Fitting a minibinder to a Bilophila diguanylate cyclase

Greasy and charged side chains sit close together at this site on a Bilophila diguanylate cyclase, which spans a helical surface, an N-terminal strand and nearby loops. The chemical problem is to cover the hydrophobic groups without stranding polar ones away from water. Every structure and outcome here is computed rather than measured, so the binding effects may be mistaken.

Target sequence: MAECKQAVLVEKETAHRDCLTGCYDRMTIQHLVDLCFLKSDVRQSHAMFVIDVDNFKRVNDTWGREFGDIVLNDVAAVLRRIFRRSDYIGRIGDDELLVLLRDVEPERLSEKKAQEFYTALGTLFSARGDERYKPTCSVGIARYPMDGTLFETVFQSADAALHEAKRLGLNRVAFAPGCEGRKR

Starting minibinder, 65 residues: MSELEKKALRIVELLVFLLPNIEDGQIESVIFNFDGKRYRLDMIFQDEGDKTKPDFRVTPDIKEL

Predicted starting complex, target first:
């Protein structure tokens, strides 16, 4: 009991987690990523996932904010189950989450994690048995160092990939093209 | 200041932000890469008597591994 209340008081002054999802808040996840990139060299590889809940405003407008909160919590829980303790998970916007998948080896690990995410969401969606519960997510993925070596650069690449996933019809993942063979 | 020292100082700044209570008696060594070499960073507290308002006056101590 005491440790829970003391932890909240201390975190109020420094690093914070999102109260709804328990993920890192925006500033904390950004600093964790900054530290990871700063400590790394270009031979190490990391992947940033930027994840949006599709049509989240419509979900809230149609079924209420409490239901939207349930959806966000379920997505966060799936991420915590799939990603490793060494990976970072944060909430960076109302319907937007960020994951840093650290030390990507083998190279296909990002694709495997994306596939696991969509499978787990589909399973959770079916298991709830609520006809309202059919939200989907779109994901953009960019990589350190292929798509940049700074948070902002890698995030811009992941966000652009996310936009492409949405343009192609939502409910899918898109990858940034990477440094090699970079298109204009 | 050298580029190595600039990087180490930035790492210290991030650690101070991320460690909500460094006064929990934890001194952390961080291993990082620079120019193809591995280094250990230790945080050195500048003022051991800063019980009042310890703004974490911390400097990096860098050793190549």

The binder starts with its first helix against the target's helical surface and its first strand beside target Lys39. Each step makes substitutions in the template, meaning the best binder so far, and is judged against it.

Problem: Thr52 and Arg57, in the binder's third strand, have no steady target contacts. How does predicted binding shift, if at all, with T52V and R57N?

Solution: It shifts upward, and both substitutions enter the template. In a changed pose, Val52 forms a backbone hydrogen bond with target Val10 and rests against target Lys12, which also engages binder Asp47, Gly49 and Asp50. Binder Val30 leaves target Lys39, and Asn57 finds no steady partner. Valine's preference for strands may encourage the pairing, but neither substitution is tested alone.

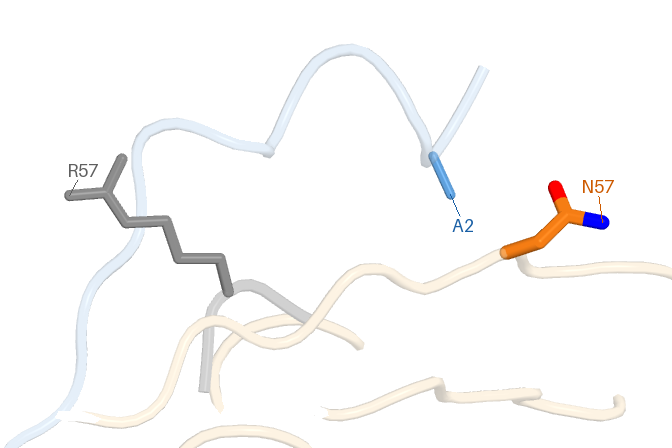
R57N near target Ala2, with the old binder laid onto the new pose; in close-ups the old side chain is gray, the new one orange and target residues blue. Throughout, dashed lines are the polar contacts of just the one model drawn; the discussion ignores those that don't recur across predictions.

Problem: Glu48, in the second strand, lies against target Leu9. Is E48I predicted to be enhancing, neutral or detrimental?

Solution: Detrimental, so it is dropped. Ile48 still meets target Leu9, but binder Lys51 loses its contact with target Val10 and its salt bridge to target Glu11. A greasier side chain may unsettle its neighbors here.

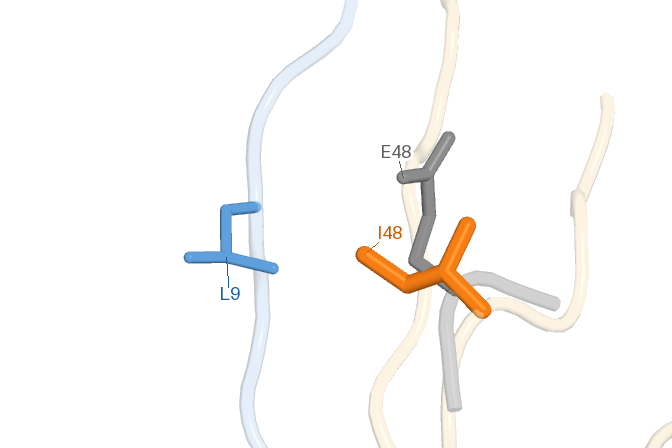
E48I beside target Leu9.

Problem: Leu14, in the first helix, nestles against target His31, Asp34 and Leu35. In which direction, if any, does L14Y move predicted binding?

Solution: Downward, and leucine stays. Tyr14 keeps those partners, reaches target Leu38 and hydrogen-bonds to target Asp34. The extra contacts do not explain the decline, though a rigid ring may fit less comfortably between the helices.

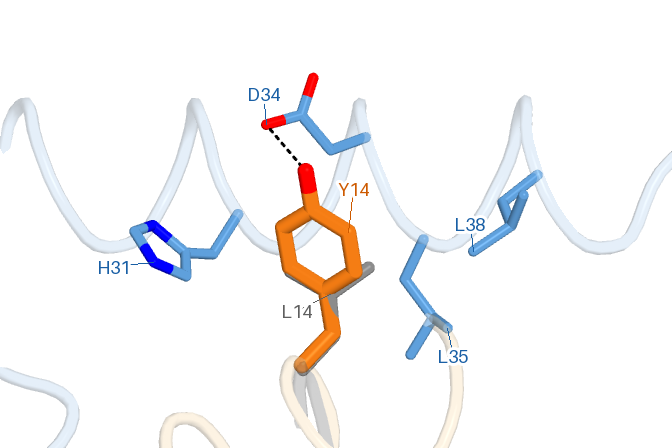
L14Y among target His31, Asp34, Leu35 and Leu38.

Problem: Binder Glu13, in the same helix, has no steady partner on the target. Does E13K enhance predicted binding?

Solution: No, it is essentially unaltered, and the template stands. Lys13 only grazes target Val10. Charge probably matters little because neither side chain forms a salt bridge to the target.

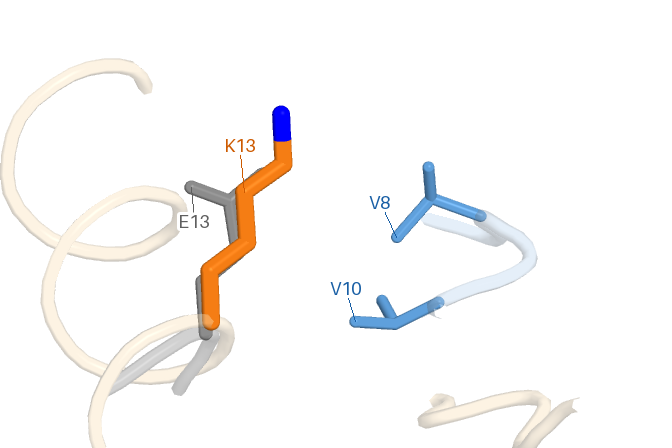
E13K near target Val8 and Val10.

Problem: Helical Lys7 leans on target Leu38 and hydrogen-bonds to its backbone, while Gly36, in a loop, has no steady contact. How does predicted binding shift with K7G and G36M?

Solution: It shifts far downward, and the pair is discarded. The variant cannot be placed reliably on the target. Glycine may loosen the helix, or methionine may strain a loop that needs glycine's flexibility; this step cannot separate the two.

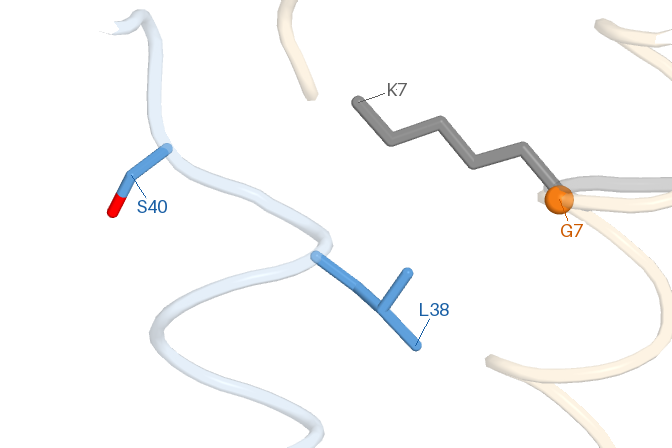
K7G near target Leu38 and Ser40, with the variant laid onto the earlier pose.

Problem: Phe17, in the first helix, touches target Glu13, Thr14, Ala15, Met27, Thr28 and His31, with a backbone hydrogen bond to that alanine. How would you classify the predicted effect of F17L?

Solution: Detrimental, so phenylalanine remains. Leu17 retains only target Glu13 and His31, and binder Lys51 slips off target Val10. The broad ring apparently bridges the target's loop and helix in a way the smaller leucine cannot.

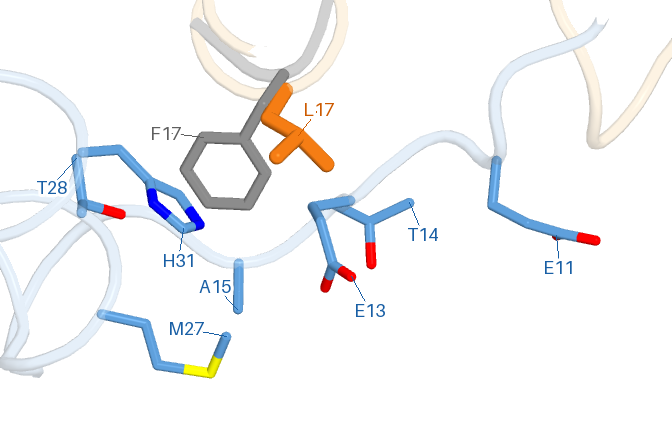
F17L with target Glu13, Thr14, Ala15, Met27, Thr28 and His31.

Problem: Helical Val16 rests on target Val10, and Lys53, in the third strand, on target Leu9. Which way does predicted binding go with V16W and K53T?

Solution: It deteriorates, and neither is kept. The pose moves, Trp16 meets target Lys12, and Thr53 has no steady contact. Binder Asp47 loses its salt bridge and Phe17 its backbone hydrogen bond. Tryptophan's bulk or threonine's shorter reach could be responsible.

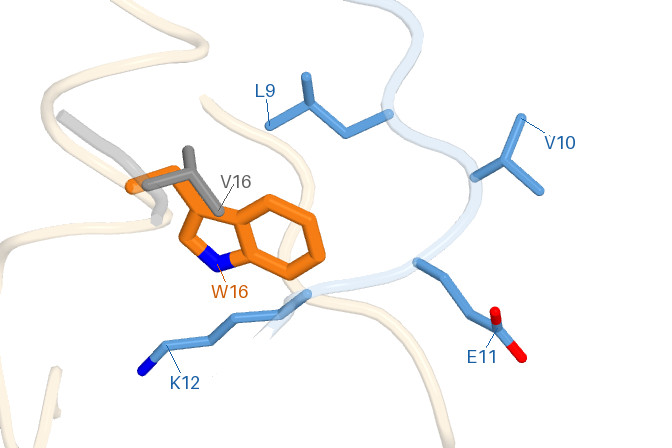
V16W beside target Leu9, Val10, Glu11 and Lys12.

Problem: Lys7 still holds target Leu38, and Phe56, in the third strand, just brushes target Lys5. Do K7A and F56Y together enhance predicted binding?

Solution: No, it stays about level, and the template is retained. Neither new residue contacts the target steadily. Lysine's grip therefore looks dispensable, at least in this pairing. Alanine suits helices much better than glycine, which may help explain the contrast with K7G and G36M.

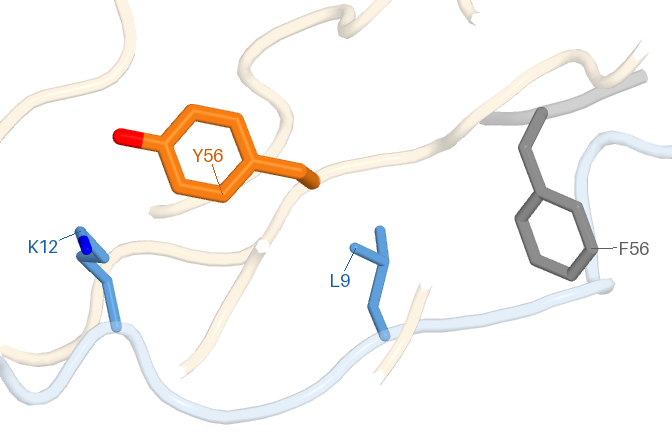
F56Y near target Leu9 and Lys12, with the old binder laid onto the new pose.

Problem: Phe56 has only that glancing contact with target Lys5. How does predicted binding shift with F56Y alone?

Solution: It doesn't shift appreciably, so Phe56 stays. The pose does move: Tyr56 pairs with the backbone of target Val10 and touches target Lys12. That lysine gains hydrogen bonds with binder Val16 and Phe17 but loses binder Asp47 and Gly49, suggesting a trade between comparable arrangements.

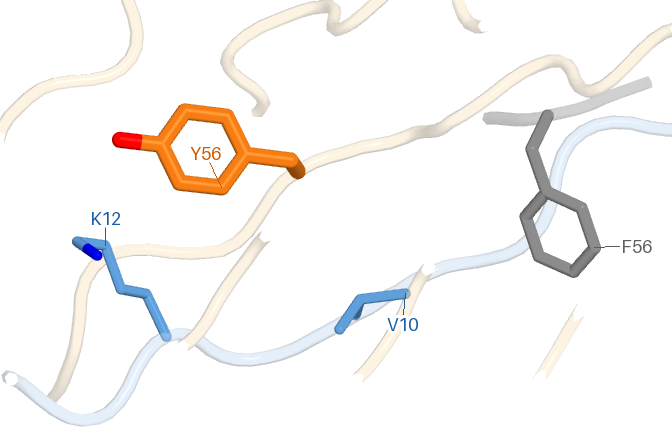
F56Y beside target Val10 and Lys12, with the old binder laid onto the new pose.

Problem: Asn33, in the first strand, hydrogen-bonds to the backbone of target Lys39 and touches target Ser40 and Asp41. Is N33F predicted to be enhancing, neutral or detrimental?

Solution: Enhancing, and Phe33 joins the template. It keeps the backbone-to-backbone bond and the same neighbors while giving up asparagine's additional hydrogen bond. The ring may cover this loop more fully, and phenylalanine's greater liking for strands may steady the backbone.

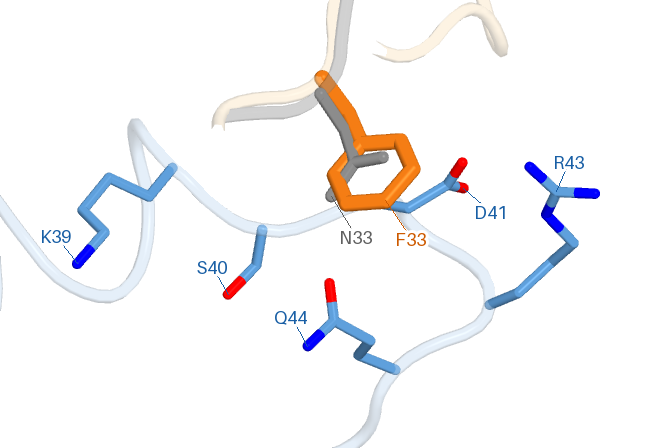
N33F with target Lys39, Ser40, Asp41, Arg43 and Gln44.

Problem: In this template, Phe56 has no steady target contact. In which direction, if any, does F56W move predicted binding?

Solution: There is no clear change, and it is not adopted. Trp56 also lacks a partner, while binder Phe17 exchanges target Glu13 and Ala15 for target His16. The choice of aromatic ring at position 56 seems to matter little.

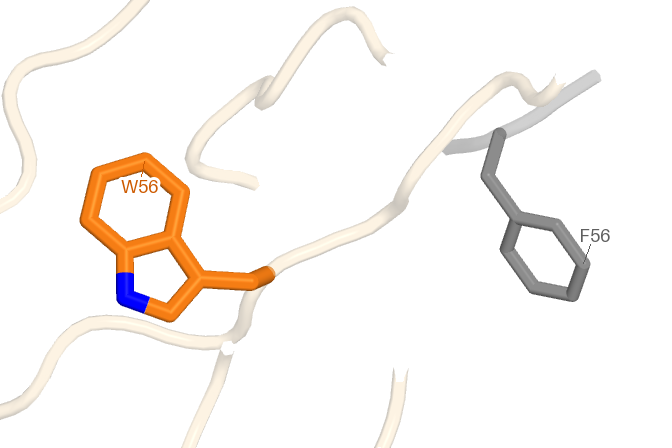
F56W, with the old binder laid onto the new pose and no target residue close enough to draw.

Problem: Ile31, in the first strand, makes only faint contact with target Lys39. Does I31D enhance predicted binding?

Solution: No, it is much the same, and isoleucine stays. Asp31 is equally peripheral and forms no salt bridge. A nearby opposite charge presumably helps only when the side chains can meet.

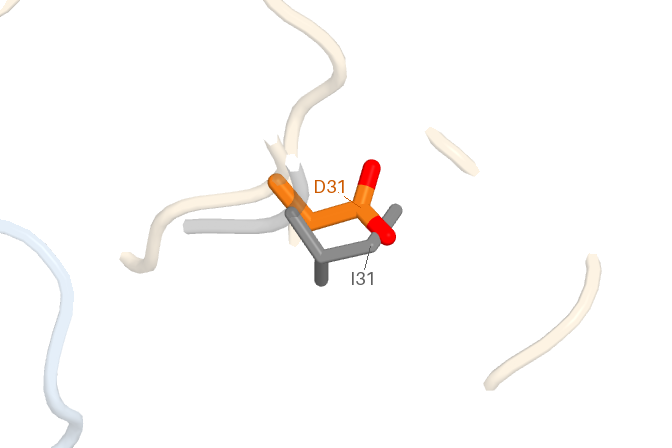
I31D, with no target residue close enough to draw.

Problem: Next along that strand, Phe32 presses against target Lys39. How does predicted binding shift with F32L?

Solution: It shifts downward, so Phe32 is kept. Leu32 scarcely reaches the lysine, and binder Phe33 loses its backbone hydrogen bond to it. The ring probably offers a platform for lysine's long carbon chain, keeping the backbones aligned.

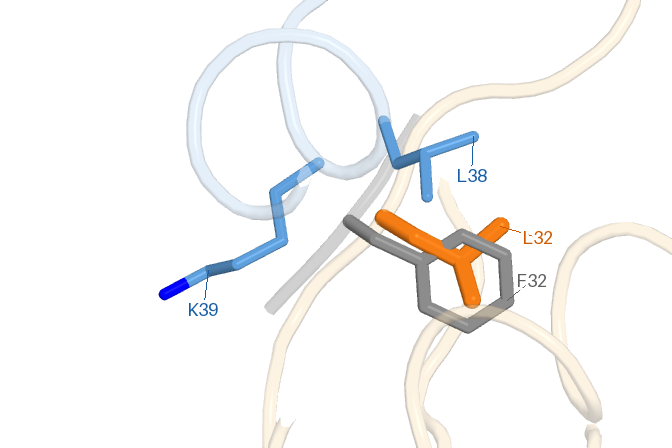
F32L beside target Leu38 and Lys39.

Problem: Phe17 spans target Glu13, Ala15, Met27, Thr28 and His31, while its helical neighbor Leu18 meets target His31, Leu32 and Leu35. How would you classify the predicted effect of F17I with L18M?

Solution: Strongly detrimental, and both are rejected. No trustworthy pose emerges. Losing the ring fits the F17L result, although flexible methionine may share the blame. Staying hydrophobic is apparently not enough on this patch.

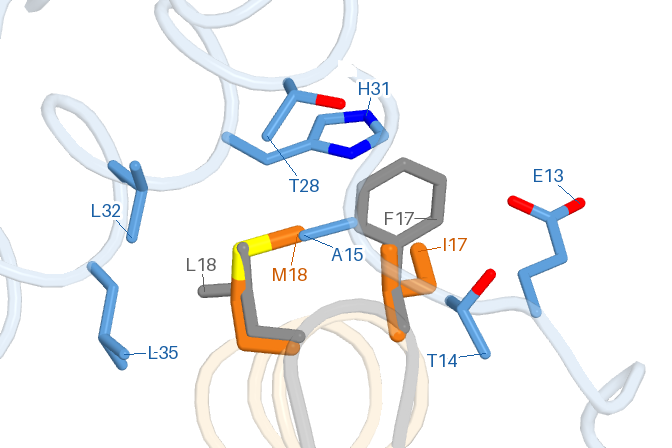
F17I and L18M with target Glu13, Thr14, Ala15, Thr28, His31, Leu32 and Leu35.

Problem: Arg10, in the first helix, forms a salt bridge with target Asp34 and lies against target Leu38. Which way does predicted binding go with R10Q?

Solution: It deteriorates sharply, and arginine remains. Gln10 loses the salt bridge and hardly reaches the leucine. Arginine likely does two jobs, pairing its charge with the acid while its long stem covers hydrophobic surface.

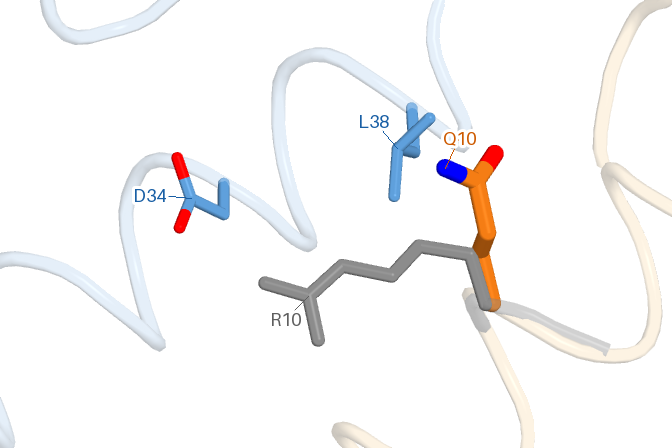
R10Q beside target Asp34 and Leu38.

Problem: Loop residue Glu23 has no steady contact, while Phe33 bonds to the backbone of target Lys39 and touches target Ser40 and Asp41. Do E23D and F33N enhance predicted binding?

Solution: No, they reduce it greatly and are set aside. Asp23 has no partner either. Asn33 keeps the same neighbors and a hydrogen bond to target Lys39, but the backbone-to-backbone pairing disappears. The direction agrees with the earlier N33F gain, though E23D may contribute to the size of the drop.

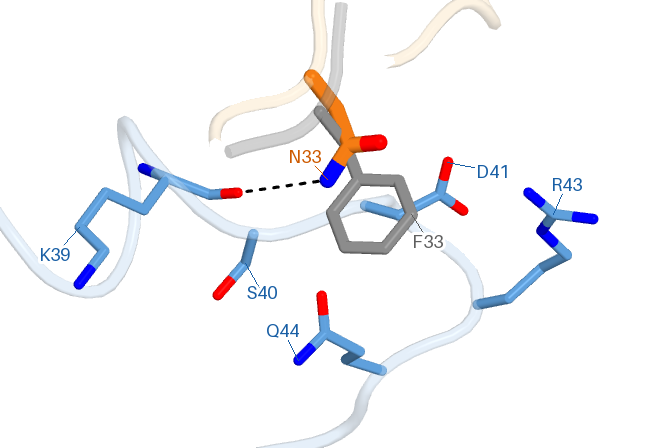
F33N with target Lys39, Ser40, Asp41, Arg43 and Gln44.

Problem: Pro54, in the third strand, sits against target Val10. How does predicted binding shift with P54V?

Solution: It shifts upward, and Val54 enters the template. It forms a backbone hydrogen bond with target Val8, binder Phe56 settles against that same residue, and binder Glu13 meets target Val10. Proline has no backbone NH to donate, so replacing it with valine probably lets the strands pair further.

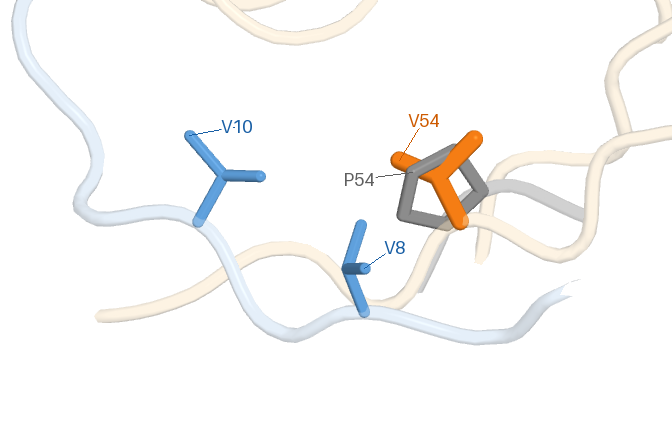
P54V beside target Val8 and Val10.

The best design carries N33F, T52V, P54V and R57N. It has a confidently modelled interface and is predicted to bind far better than the starting binder.

Final sequence: MSELEKKALRIVELLVFLLPNIEDGQIESVIFFFDGKRYRLDMIFQDEGDKVKVDFNVTPDIKEL

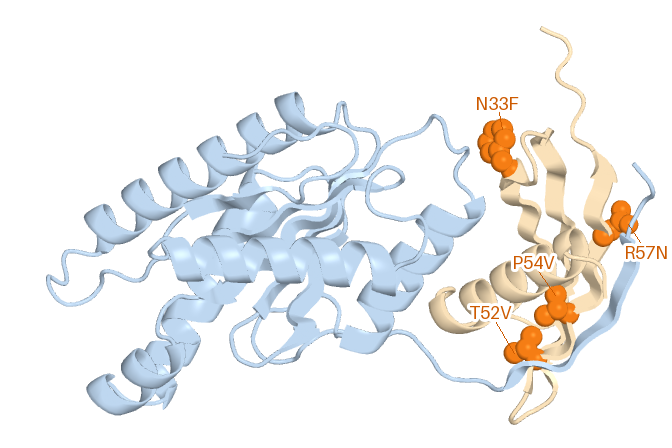
The final complex, with the target pale blue, the binder pale orange and side chains that differ from the start as orange spheres.

Against the target's helical surface, the predictions favor long, positive Arg10 for target Asp34, leucine over tyrosine at binder position 14, and a phenylalanine ring at 17 to bridge loop and helix. Binder Ile11 and Leu18 add hydrophobic cover over target Leu35, though neither is varied alone. Around target Lys39 to Asp41, phenylalanine is preferred at both 32 and 33.

Along the target's N-terminal strand, the predictions favor an uninterrupted backbone partner. Binder Val52, Val54, Phe56 and Val58 pair with target Val10, Val8, Gln6 and Cys4, while binder Asp47 and Lys51 form salt bridges with target Lys12 and Glu11. They argue against proline at 54, isoleucine at 48, shrinking the rings at 17, 32 or 33, and replacing Arg10 with glutamine. Changing charge at 13 or 31, or swapping rings at 56, is expected to offer little.